Computed HC and LC replacements against a nitrate/nitrite response regulator protein from Micrococcales

The target is a nitrate/nitrite response regulator protein from Micrococcales, and the binder is an antibody Fv with a heavy chain (HC) and a light chain (LC). The chemical problem is a mixed surface. Helices present arginines and aspartates close together, so a binder side chain that pairs with one charge may sit beside its opposite, while small and nonpolar residues nearby offer shallow surface without charge. Structures and outcomes alike are computed: every change in binding described here is predicted, and none is measured.

Target sequence: MRAVAGGDAVLAPRVARFVVAHVASSRVGEETVGARHALAQLTDRERDIAGLVAEGLSNADIAQRVYVSEATVKTHLGRVMTKLGLANRVQVALLVERAR
Starting design: VH: EVQLQESGPSLVKPSQTLSLTCSVTGDSITNRAWSWIRKFPGNKLEYMGYITGSGSTEYHPSLKSRISITRDTSKNQHYLQLSSVTTEDTATYYCANDSLKYWGEGTLVTVSA VL: DIVLTQSPATLSVTPGDSVSLSCRASQSEDIAVHWYQQKSHESPRLLIKYVATLVSGIPSRFSGSGSGTDFTLSINSVETEDFGMYFCQQDHGSLYTFGGGTKLEIK

Predicted starting complex, target first:
Amino acid sequence: MRAVAGGDAVLAPRVARFVVAHVASSRVGEETVGARHALAQLTDRERDIAGLVAEGLSNADIAQRVYVSEATVKTHLGRVMTKLGLANRVQVALLVERAR
Amino acid sequence: EVQLQESGPSLVKPSQTLSLTCSVTGDSITNRAWSWIRKFPGNKLEYMGYITGSGSTEYHPSLKSRISITRDTSKNQHYLQLSSVTTEDTATYYCANDSLKYWGEGTLVTVSA
Amino acid sequence: DIVLTQSPATLSVTPGDSVSLSCRASQSEDIAVHWYQQKSHESPRLLIKYVATLVSGIPSRFSGSGSGTDFTLSINSVETEDFGMYFCQQDHGSLYTFGGGTKLEIK
Repeated sequence: MRAVAGGDAVLAPRVARFVVAHVASSRVGEETVGARHALAQLTDRERDIAGLVAEGLSNADIAQRVYVSEATVKTHLGRVMTKLGLANRVQVALLVERAR
Repeated sequence: EVQLQESGPSLVKPSQTLSLTCSVTGDSITNRAWSWIRKFPGNKLEYMGYITGSGSTEYHPSLKSRISITRDTSKNQHYLQLSSVTTEDTATYYCANDSLKYWGEGTLVTVSA
Repeated sequence: DIVLTQSPATLSVTPGDSVSLSCRASQSEDIAVHWYQQKSHESPRLLIKYVATLVSGIPSRFSGSGSGTDFTLSINSVETEDFGMYFCQQDHGSLYTFGGGTKLEIK
């Protein structure tokens, strides 16, 4: 770094290209970190349900997998959507995938 | 690979506040929920409550007036406080992750005059 | 308010015996249970989650079954390392409850 002091930095062109590429990869990391932070609002059971939704399982399939009623699965998924501020299960699946 | 360790006094007098620390390594406490459980003499387990990665808590109704679970994210620790203890609070106290797969070693707390 | 009743309270067996430990829930629906082993001076160890799913690293001689209000942990050919306490735990809602435990001891 050969930049002058103050609030501004002046970078050589080769260094500027490296910084731009590094910032772009950091933006992908920020989206993953943001998704993981959102999922931190969930209990482990809620995360289990959300994970199974992201695998494409129906509520009936989830209910069989975790030995509860389909009504209970709907209740847990509703709590997940409320906590995450999401409108539907597709959005839940997308958030879970982004956190991977 | 997650590891948890309880620490704090082993002897507390009646009417005082029991205070314990759970130190977590191998994961950030902001990533998921964490629980406190105690085991009474006679091998009875009681789930006390949890704290999420975002800091929200929920407590067993029988303890709600006396229990507080807090955290310090910079130290990667969470804390149990139980006020107004009696001899009936004598137990081994465990911290664990929320799915109760990873447990600390437990610490015996005796409440005695 | 879901109560889990484990029976028997104590089960005395010889290594090599096969055993079943019972956990009964006070509520007939929406109950899944998990099973734990706790040996002297150790922390609980998760064996089975969601009634029948064997946790990675747990020997295959352990299995779980059940539905409704009745759940069973089975140990096929008990080994000397298996003696200790066994607890069932339900996760209805966000707060868990535990059964009173079954002590598996050498005859």

Numbering is sequential along each chain. The target's site spans helical residues such as R36, H37, A40, Q41, D44, R45, R47 and D48, and loop residues such as T43, Y67, V68 and S69. Each round tests replacements on the template, the best design so far, which at first is the starting design.

The first round makes HC S54->W in CDR-H2. The serine lies against target Q41 and makes no other contact. Under HC S54->W, the interface with the target is predicted to become stronger, and W54 enters the template. Its side chain hydrogen-bonds to the backbone of target H37 and covers H37, A40 and Q41. Probably the large aromatic surface suits this shallow patch better than a small hydroxyl does.

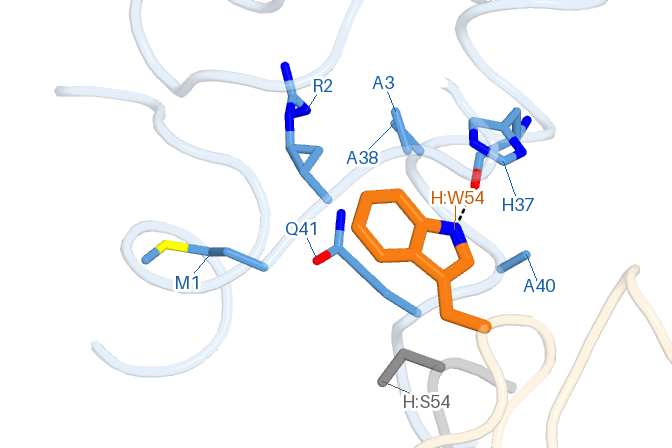
Close-up of HC S54->W near target H37, A40 and Q41, with the old side chain in gray, the new one in orange and the target's residues in blue. Only one of the repeated predictions is pictured each time, with dashes for its possible hydrogen bonds; the text follows the consensus of the predictions, so the two can differ.

The next round combines HC Y50->N, HC W54->L and LC V51->F. HC Y50 rests on target T43, W54 makes the contacts just described, and LC V51, in CDR-L2, touches target Y67. What this trio does, basically, is reduce predicted binding by a large margin, so the template stays. N50 has no lasting contact with the target, L54 still covers H37, A40 and Q41 but loses the hydrogen bond, and F51 still meets Y67. The lost HC contacts may explain the drop, though the three effects cannot be separated.

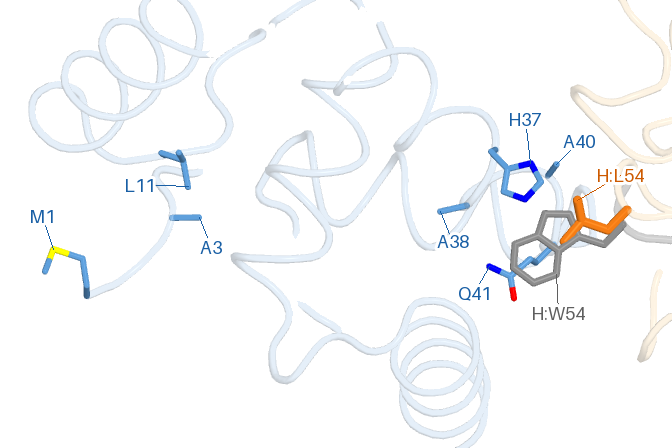
Close-up of HC W54->L near target H37, A40 and Q41.

Another round joins HC Y50->L, HC D98->Y and LC Y50->N. HC D98, in CDR-H3, lies against target D44 and hydrogen-bonds to its backbone, despite the like charges. LC Y50, in CDR-L2, hydrogen-bonds to target D48 and lies against D48 and V66. Against the target, this combination makes for a far worse binder by prediction, and it is dropped. The model gives no reliable placement for the new side chains. One possible reason is that neither position 50 keeps tyrosine's ring and hydroxyl together.

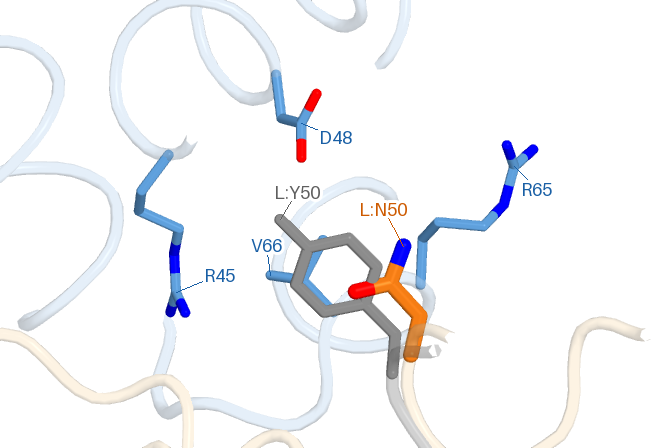
Close-up of LC Y50->N near target D48, R65 and V66, with the variant laid onto the earlier design's pose.

Next come HC G53->D and HC W54->T, neighbors in CDR-H2. G53 forms a backbone-to-backbone hydrogen bond with target A40, and W54 covers H37, A40 and Q41. Under HC G53->D + W54->T, the interface is predicted to become much weaker, and the template is unchanged. No dependable contacts can be read for either new residue. Threonine is probably too small to replace the tryptophan's broad surface, but the part played by D53 is unknown.

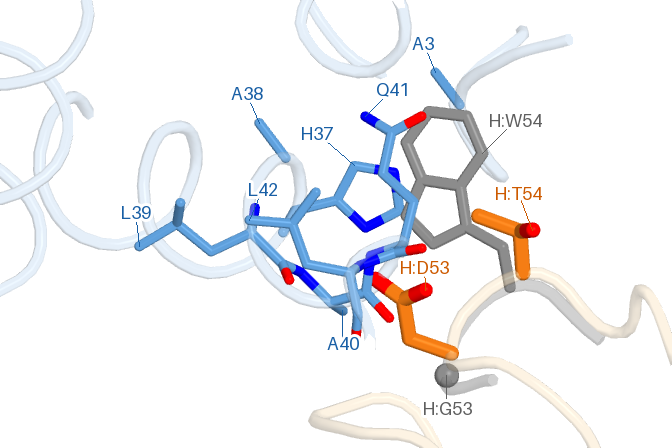
Close-up of HC G53->D and HC W54->T near target H37, A40 and Q41, with the variant laid onto the earlier design's pose.

The following round pairs HC Y50->F with HC T52->V, also in CDR-H2. Y50 rests on target T43 and T52 on target Q41. What the pair does, basically, is cut predicted binding sharply, so both residues stay as they were. The new side chains have no trustworthy pose. Both replacements remove a hydroxyl, and that loss of polarity may matter, although the original contacts here are packing contacts and do not show why.

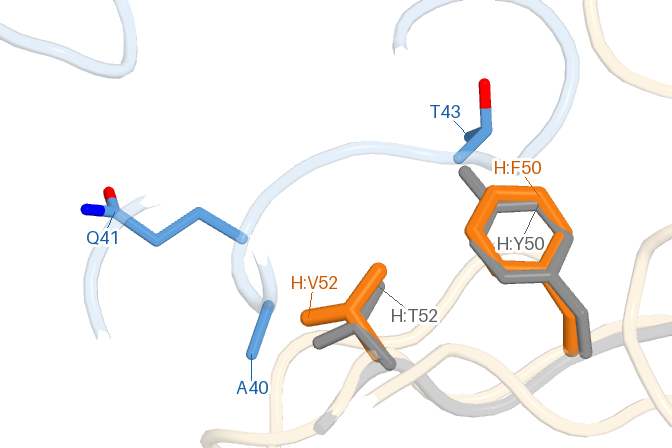
Close-up of HC Y50->F and HC T52->V near target A40, Q41 and T43.

HC N31->Y and HC D98->N are then tried together. N31, in CDR-H1, hydrogen-bonds to target R47 through its backbone, while D98 holds the D44 contacts described above. Against the target, HC N31->Y + D98->N makes for a better binder by prediction, and both enter the template. Y31 keeps the backbone bond and adds contact with R36 and H37. N98 keeps its side-chain bond to the D44 backbone, and HC R32 now forms a salt bridge with D44 and lies against R47. LC D30 loses its contact with T72. Removing a negative charge beside D44 plausibly helps, but the two effects are not isolated.

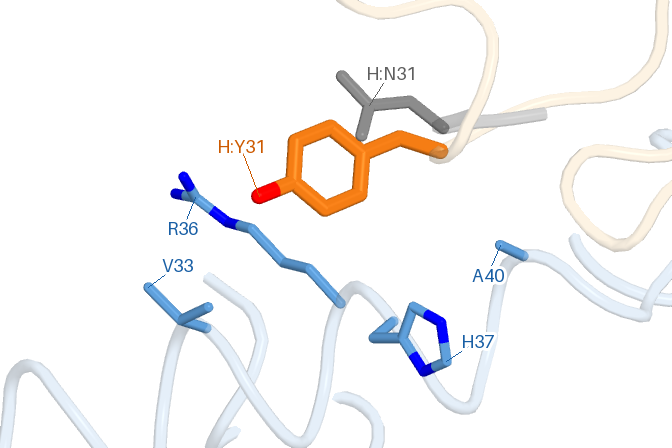
Close-up of HC N31->Y near target V33, R36, H37 and A40.

A further round makes HC L100->G in CDR-H3, LC A32->P in CDR-L1 and LC K49->T in the framework. L100 and K49 have no lasting target contact, and A32 only grazes V66 and Y67. Under these three replacements, the interface is predicted to become stronger, and all three are carried forward. P32 lies against target V68, and LC H34 gains a hydrogen bond and packing with R45, while LC D91 loses its backbone bond to R45. The nonpolar match between proline and V68 may contribute; G100 and T49 still touch nothing steadily, so their share is unclear.

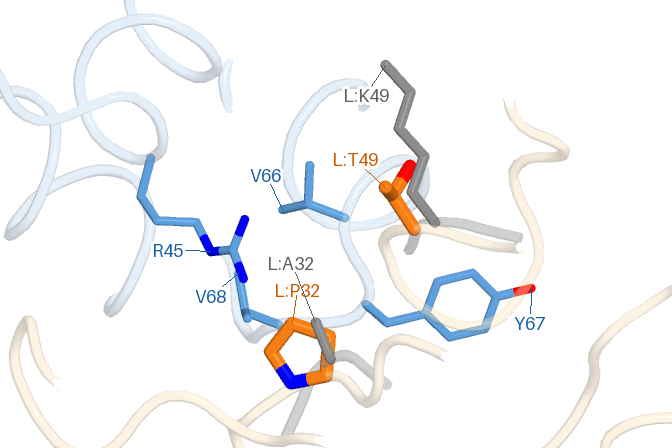
Close-up of LC A32->P and LC K49->T near target R45, V66, Y67 and V68.

HC A33->F, HC G53->V and LC P32->I follow. A33, in CDR-H1, comes only lightly near target L42, T43 and D44; G53 holds its backbone bond to A40, and P32 meets V68. What this trio does, basically, is weaken predicted binding greatly, and none of it is kept. The new contacts cannot be read with confidence. Crowding is a reasonable guess, since both HC replacements put bulk where the template has very little.

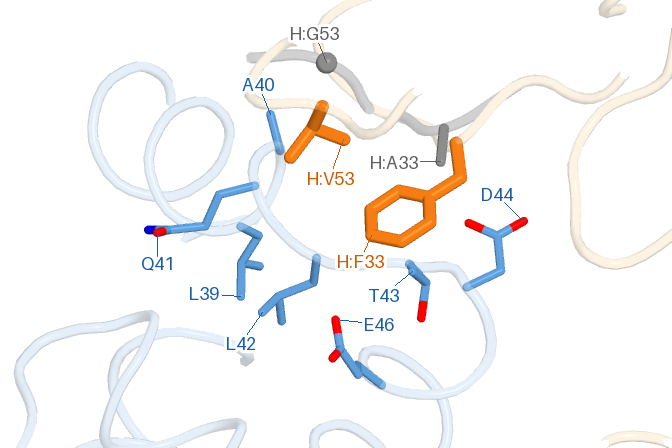
Close-up of HC A33->F and HC G53->V near target A40, L42, T43 and D44, with the variant laid onto the earlier design's pose.

The next trio is HC T30->L, HC Y50->S and HC N98->D. T30, in CDR-H1, makes slight contact with target A40, Y50 rests on T43, and N98 bonds to the D44 backbone. Against the target, the trio makes for a much worse binder by prediction, and the template stands. L30 still only grazes A40, S50 has no lasting contact, and D98 keeps its D44 contacts but restores the like charge. HC N97 gains a bond to D44, while R32 loses its contacts with D44 and R47. Serine is probably too small to reach T43, though that is only one of several changes.

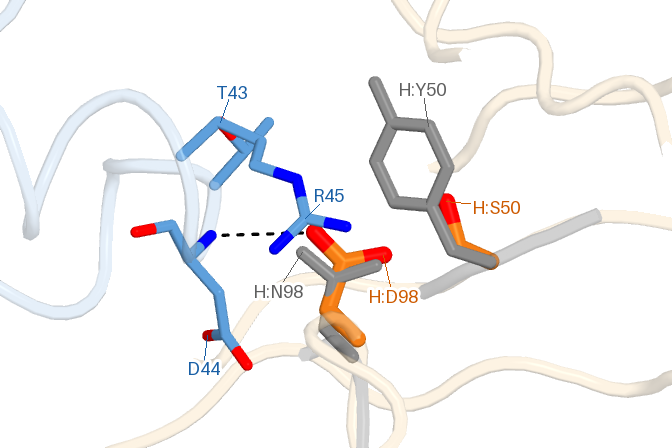
Close-up of HC Y50->S and HC N98->D near target T43, D44 and R45.

HC R32->Y is tried alone. R32, in CDR-H1, forms a salt bridge with target D44 and lies against R47, whose like charge is also close. Under HC R32->Y, the interface is predicted to become far weaker, and R32 is retained. The model offers no firm pose for Y32. The likely cost is the positive charge that faces D44, which tyrosine cannot supply.

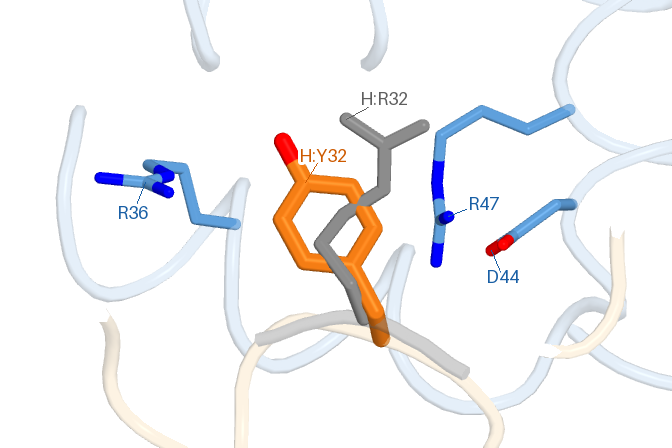
Close-up of HC R32->Y near target R36, D44 and R47.

HC T30->F is also a single replacement, at the residue that slightly touches target A40. What it does, basically, is reduce predicted binding by a large margin, so T30 remains. F30 itself gains contact with H37 and A40, and HC N97 and N98 gain bonds to D44, yet R32 loses its contacts with D44 and R47. The bulky ring may disturb its neighbor R32, costing more than it gains.

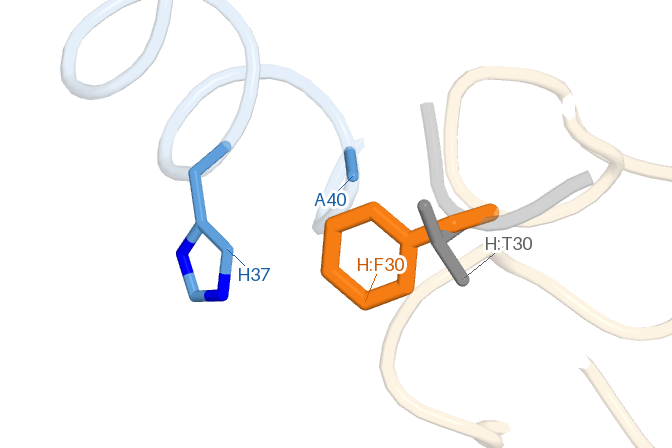
Close-up of HC T30->F near target H37 and A40.

The same position then takes HC T30->I, again giving up threonine's slight contact with A40. Against the target, HC T30->I makes for an essentially unchanged binder by prediction, and the template keeps T30. I30 also just grazes A40 and no other contact shifts, which suggests that a modest side chain is tolerated here whether or not it is polar.

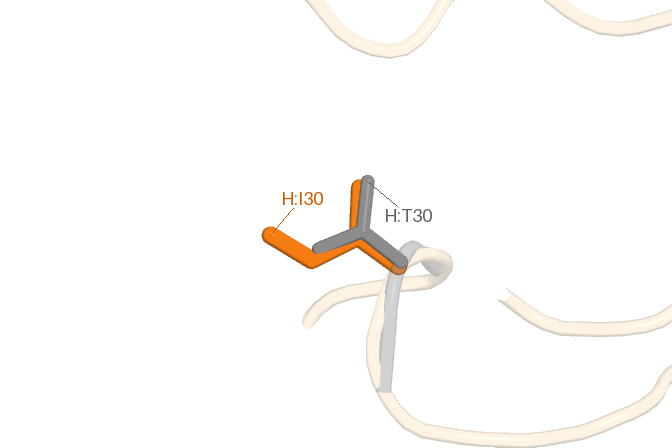
Close-up of HC T30->I, with no target residue close enough to be drawn.

HC Y31->L changes the residue that lies against target R36 and H37 and bonds to R47 through its backbone. Under HC Y31->L, the interface is predicted to become neither clearly stronger nor weaker, and Y31 stays. L31 keeps all of those contacts, although the salt bridge between HC R32 and D44 disappears. Nonpolar bulk seems to serve here without an aromatic ring.

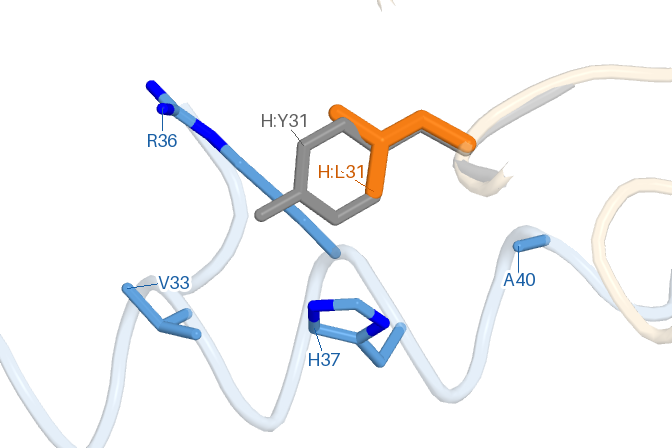
Close-up of HC Y31->L near target V33, R36, H37 and A40.

HC G53->L and HC N98->E come as a pair. G53 provides the backbone bond to target A40, and N98 the side-chain bond to the backbone of D44. What the pair does, basically, is lower predicted binding severely, and it is set aside. Neither new residue has a pose worth interpreting. Glutamate brings a negative charge toward D44, a plausible source of repulsion, but L53 may be equally at fault.

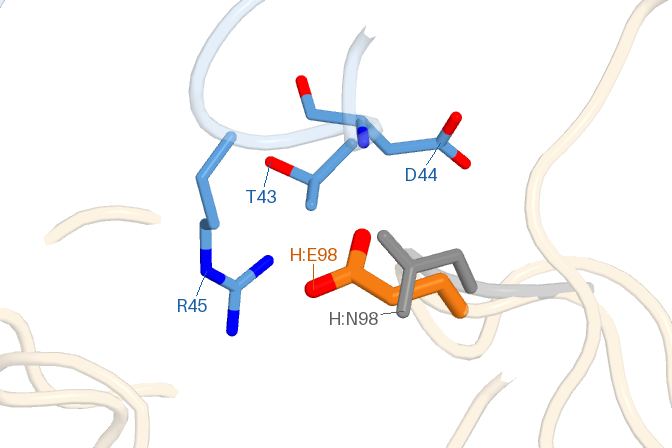
Close-up of HC N98->E near target T43, D44 and R45, with the variant laid onto the earlier design's pose.

HC Y31->Q and HC R32->D alter adjacent CDR-H1 residues, the first touching target R36, H37 and R47, the second D44 and R47. Against the target, HC Y31->Q + R32->D makes for a far worse binder by prediction, and the template is kept. The new contacts are unresolved. Reversing the charge at position 32 probably sets an aspartate against D44, though Q31 may add to the loss.

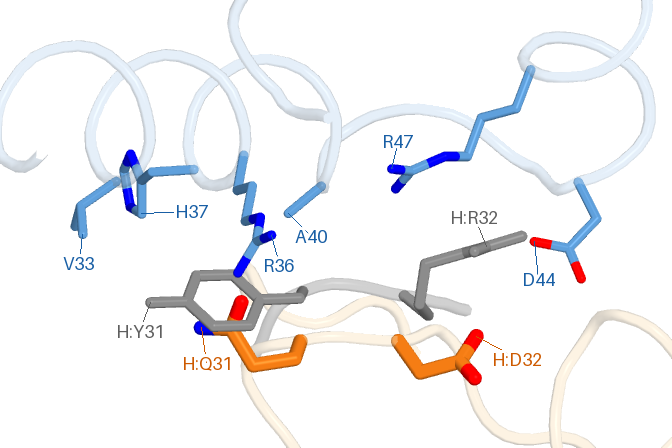
Close-up of HC Y31->Q and HC R32->D near target R36, H37, D44 and R47, with the variant laid onto the earlier design's pose.

HC N98->R is tested alone, replacing the asparagine that lies against target D44 and bonds to its backbone. Under HC N98->R, the interface is predicted to become much weaker, and N98 is retained. R98 has no well-defined pose. An opposite charge near D44 might look attractive, but arginine is much larger than asparagine and may not fit.

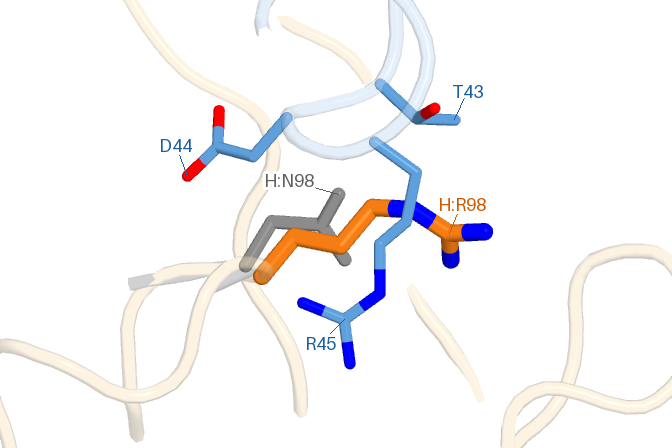
Close-up of HC N98->R near target T43, D44 and R45, with the variant laid onto the earlier design's pose.

HC R32->K, LC P32->Y and LC Y50->W are made together. HC R32 pairs with target D44, LC P32 meets V68, and LC Y50 bonds to D48 and lies against D48 and V66. What this trio does, basically, is diminish predicted binding greatly, so it is not adopted. No placement is clear enough to show why. Lysine keeps the positive charge, so the added bulk on the LC is one possible cause, but no single replacement can be blamed.

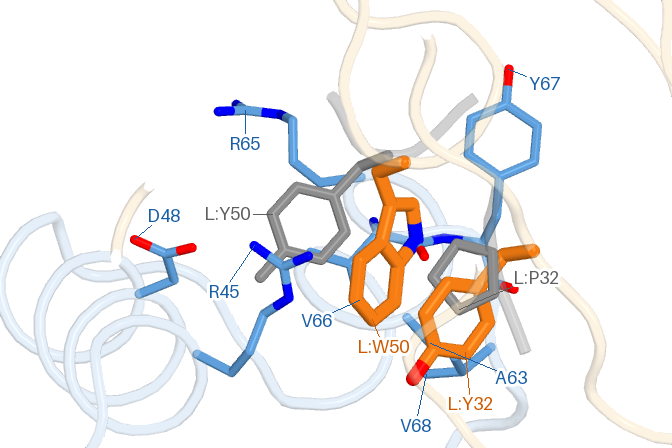
Close-up of LC P32->Y and LC Y50->W near target D48, V66, Y67 and V68, with the variant laid onto the earlier design's pose.

The best design is therefore the template carrying HC N31->Y, S54->W, D98->N and L100->G with LC A32->P and K49->T. It is predicted to bind far better than the starting design, and its modelled interface is confident.

Best design: VH: EVQLQESGPSLVKPSQTLSLTCSVTGDSITYRAWSWIRKFPGNKLEYMGYITGWGSTEYHPSLKSRISITRDTSKNQHYLQLSSVTTEDTATYYCANNSGKYWGEGTLVTVSA VL: DIVLTQSPATLSVTPGDSVSLSCRASQSEDIPVHWYQQKSHESPRLLITYVATLVSGIPSRFSGSGSGTDFTLSINSVETEDFGMYFCQQDHGSLYTFGGGTKLEIK

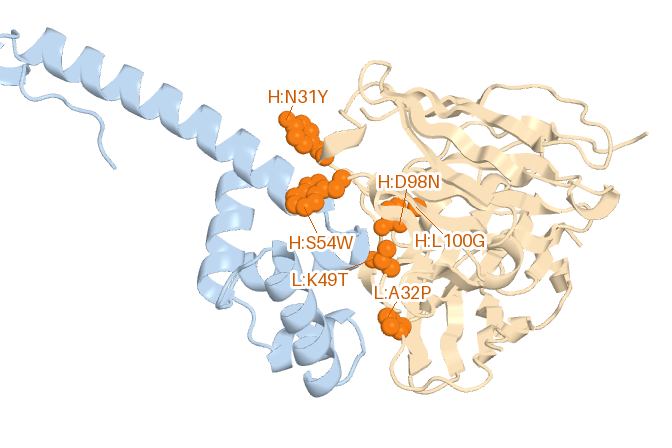
The whole final complex, with the target in pale blue, the binder in pale orange and the side chains that differ from the start as orange spheres.

For this target, the predictions favor a broad aromatic at HC 54, over H37, A40 and Q41; tryptophan improves on serine there when changed alone. They favor arginine at HC 32, facing D44 and R47, since tyrosine alone is costly; lysine fails only in company, so its own effect is open. At HC 98, a compact, uncharged asparagine suits the D44 backbone. Arginine alone is harmful there, and acidic residues appear only in mixed sets. HC 31 accepts tyrosine or leucine against R36 and H37, while HC 30 tolerates threonine or isoleucine but not phenylalanine. Keeping tyrosine at HC 50, threonine at HC 52 and glycine at HC 53 is the cautious choice, because every set that changes them fares far worse, though none isolates them. On the LC, proline at 32 meets V68, tyrosine at 50 meets D48 and V66, and H34 and D91 engage R45, with D91 supplying a salt bridge; these roles are read from the model rather than tested singly. What to avoid, as far as the predictions go, is bulk beside D44 at HC 98, loss of the positive charge at HC 32, and large side chains at HC 30 that accompany the loss of R32's contacts.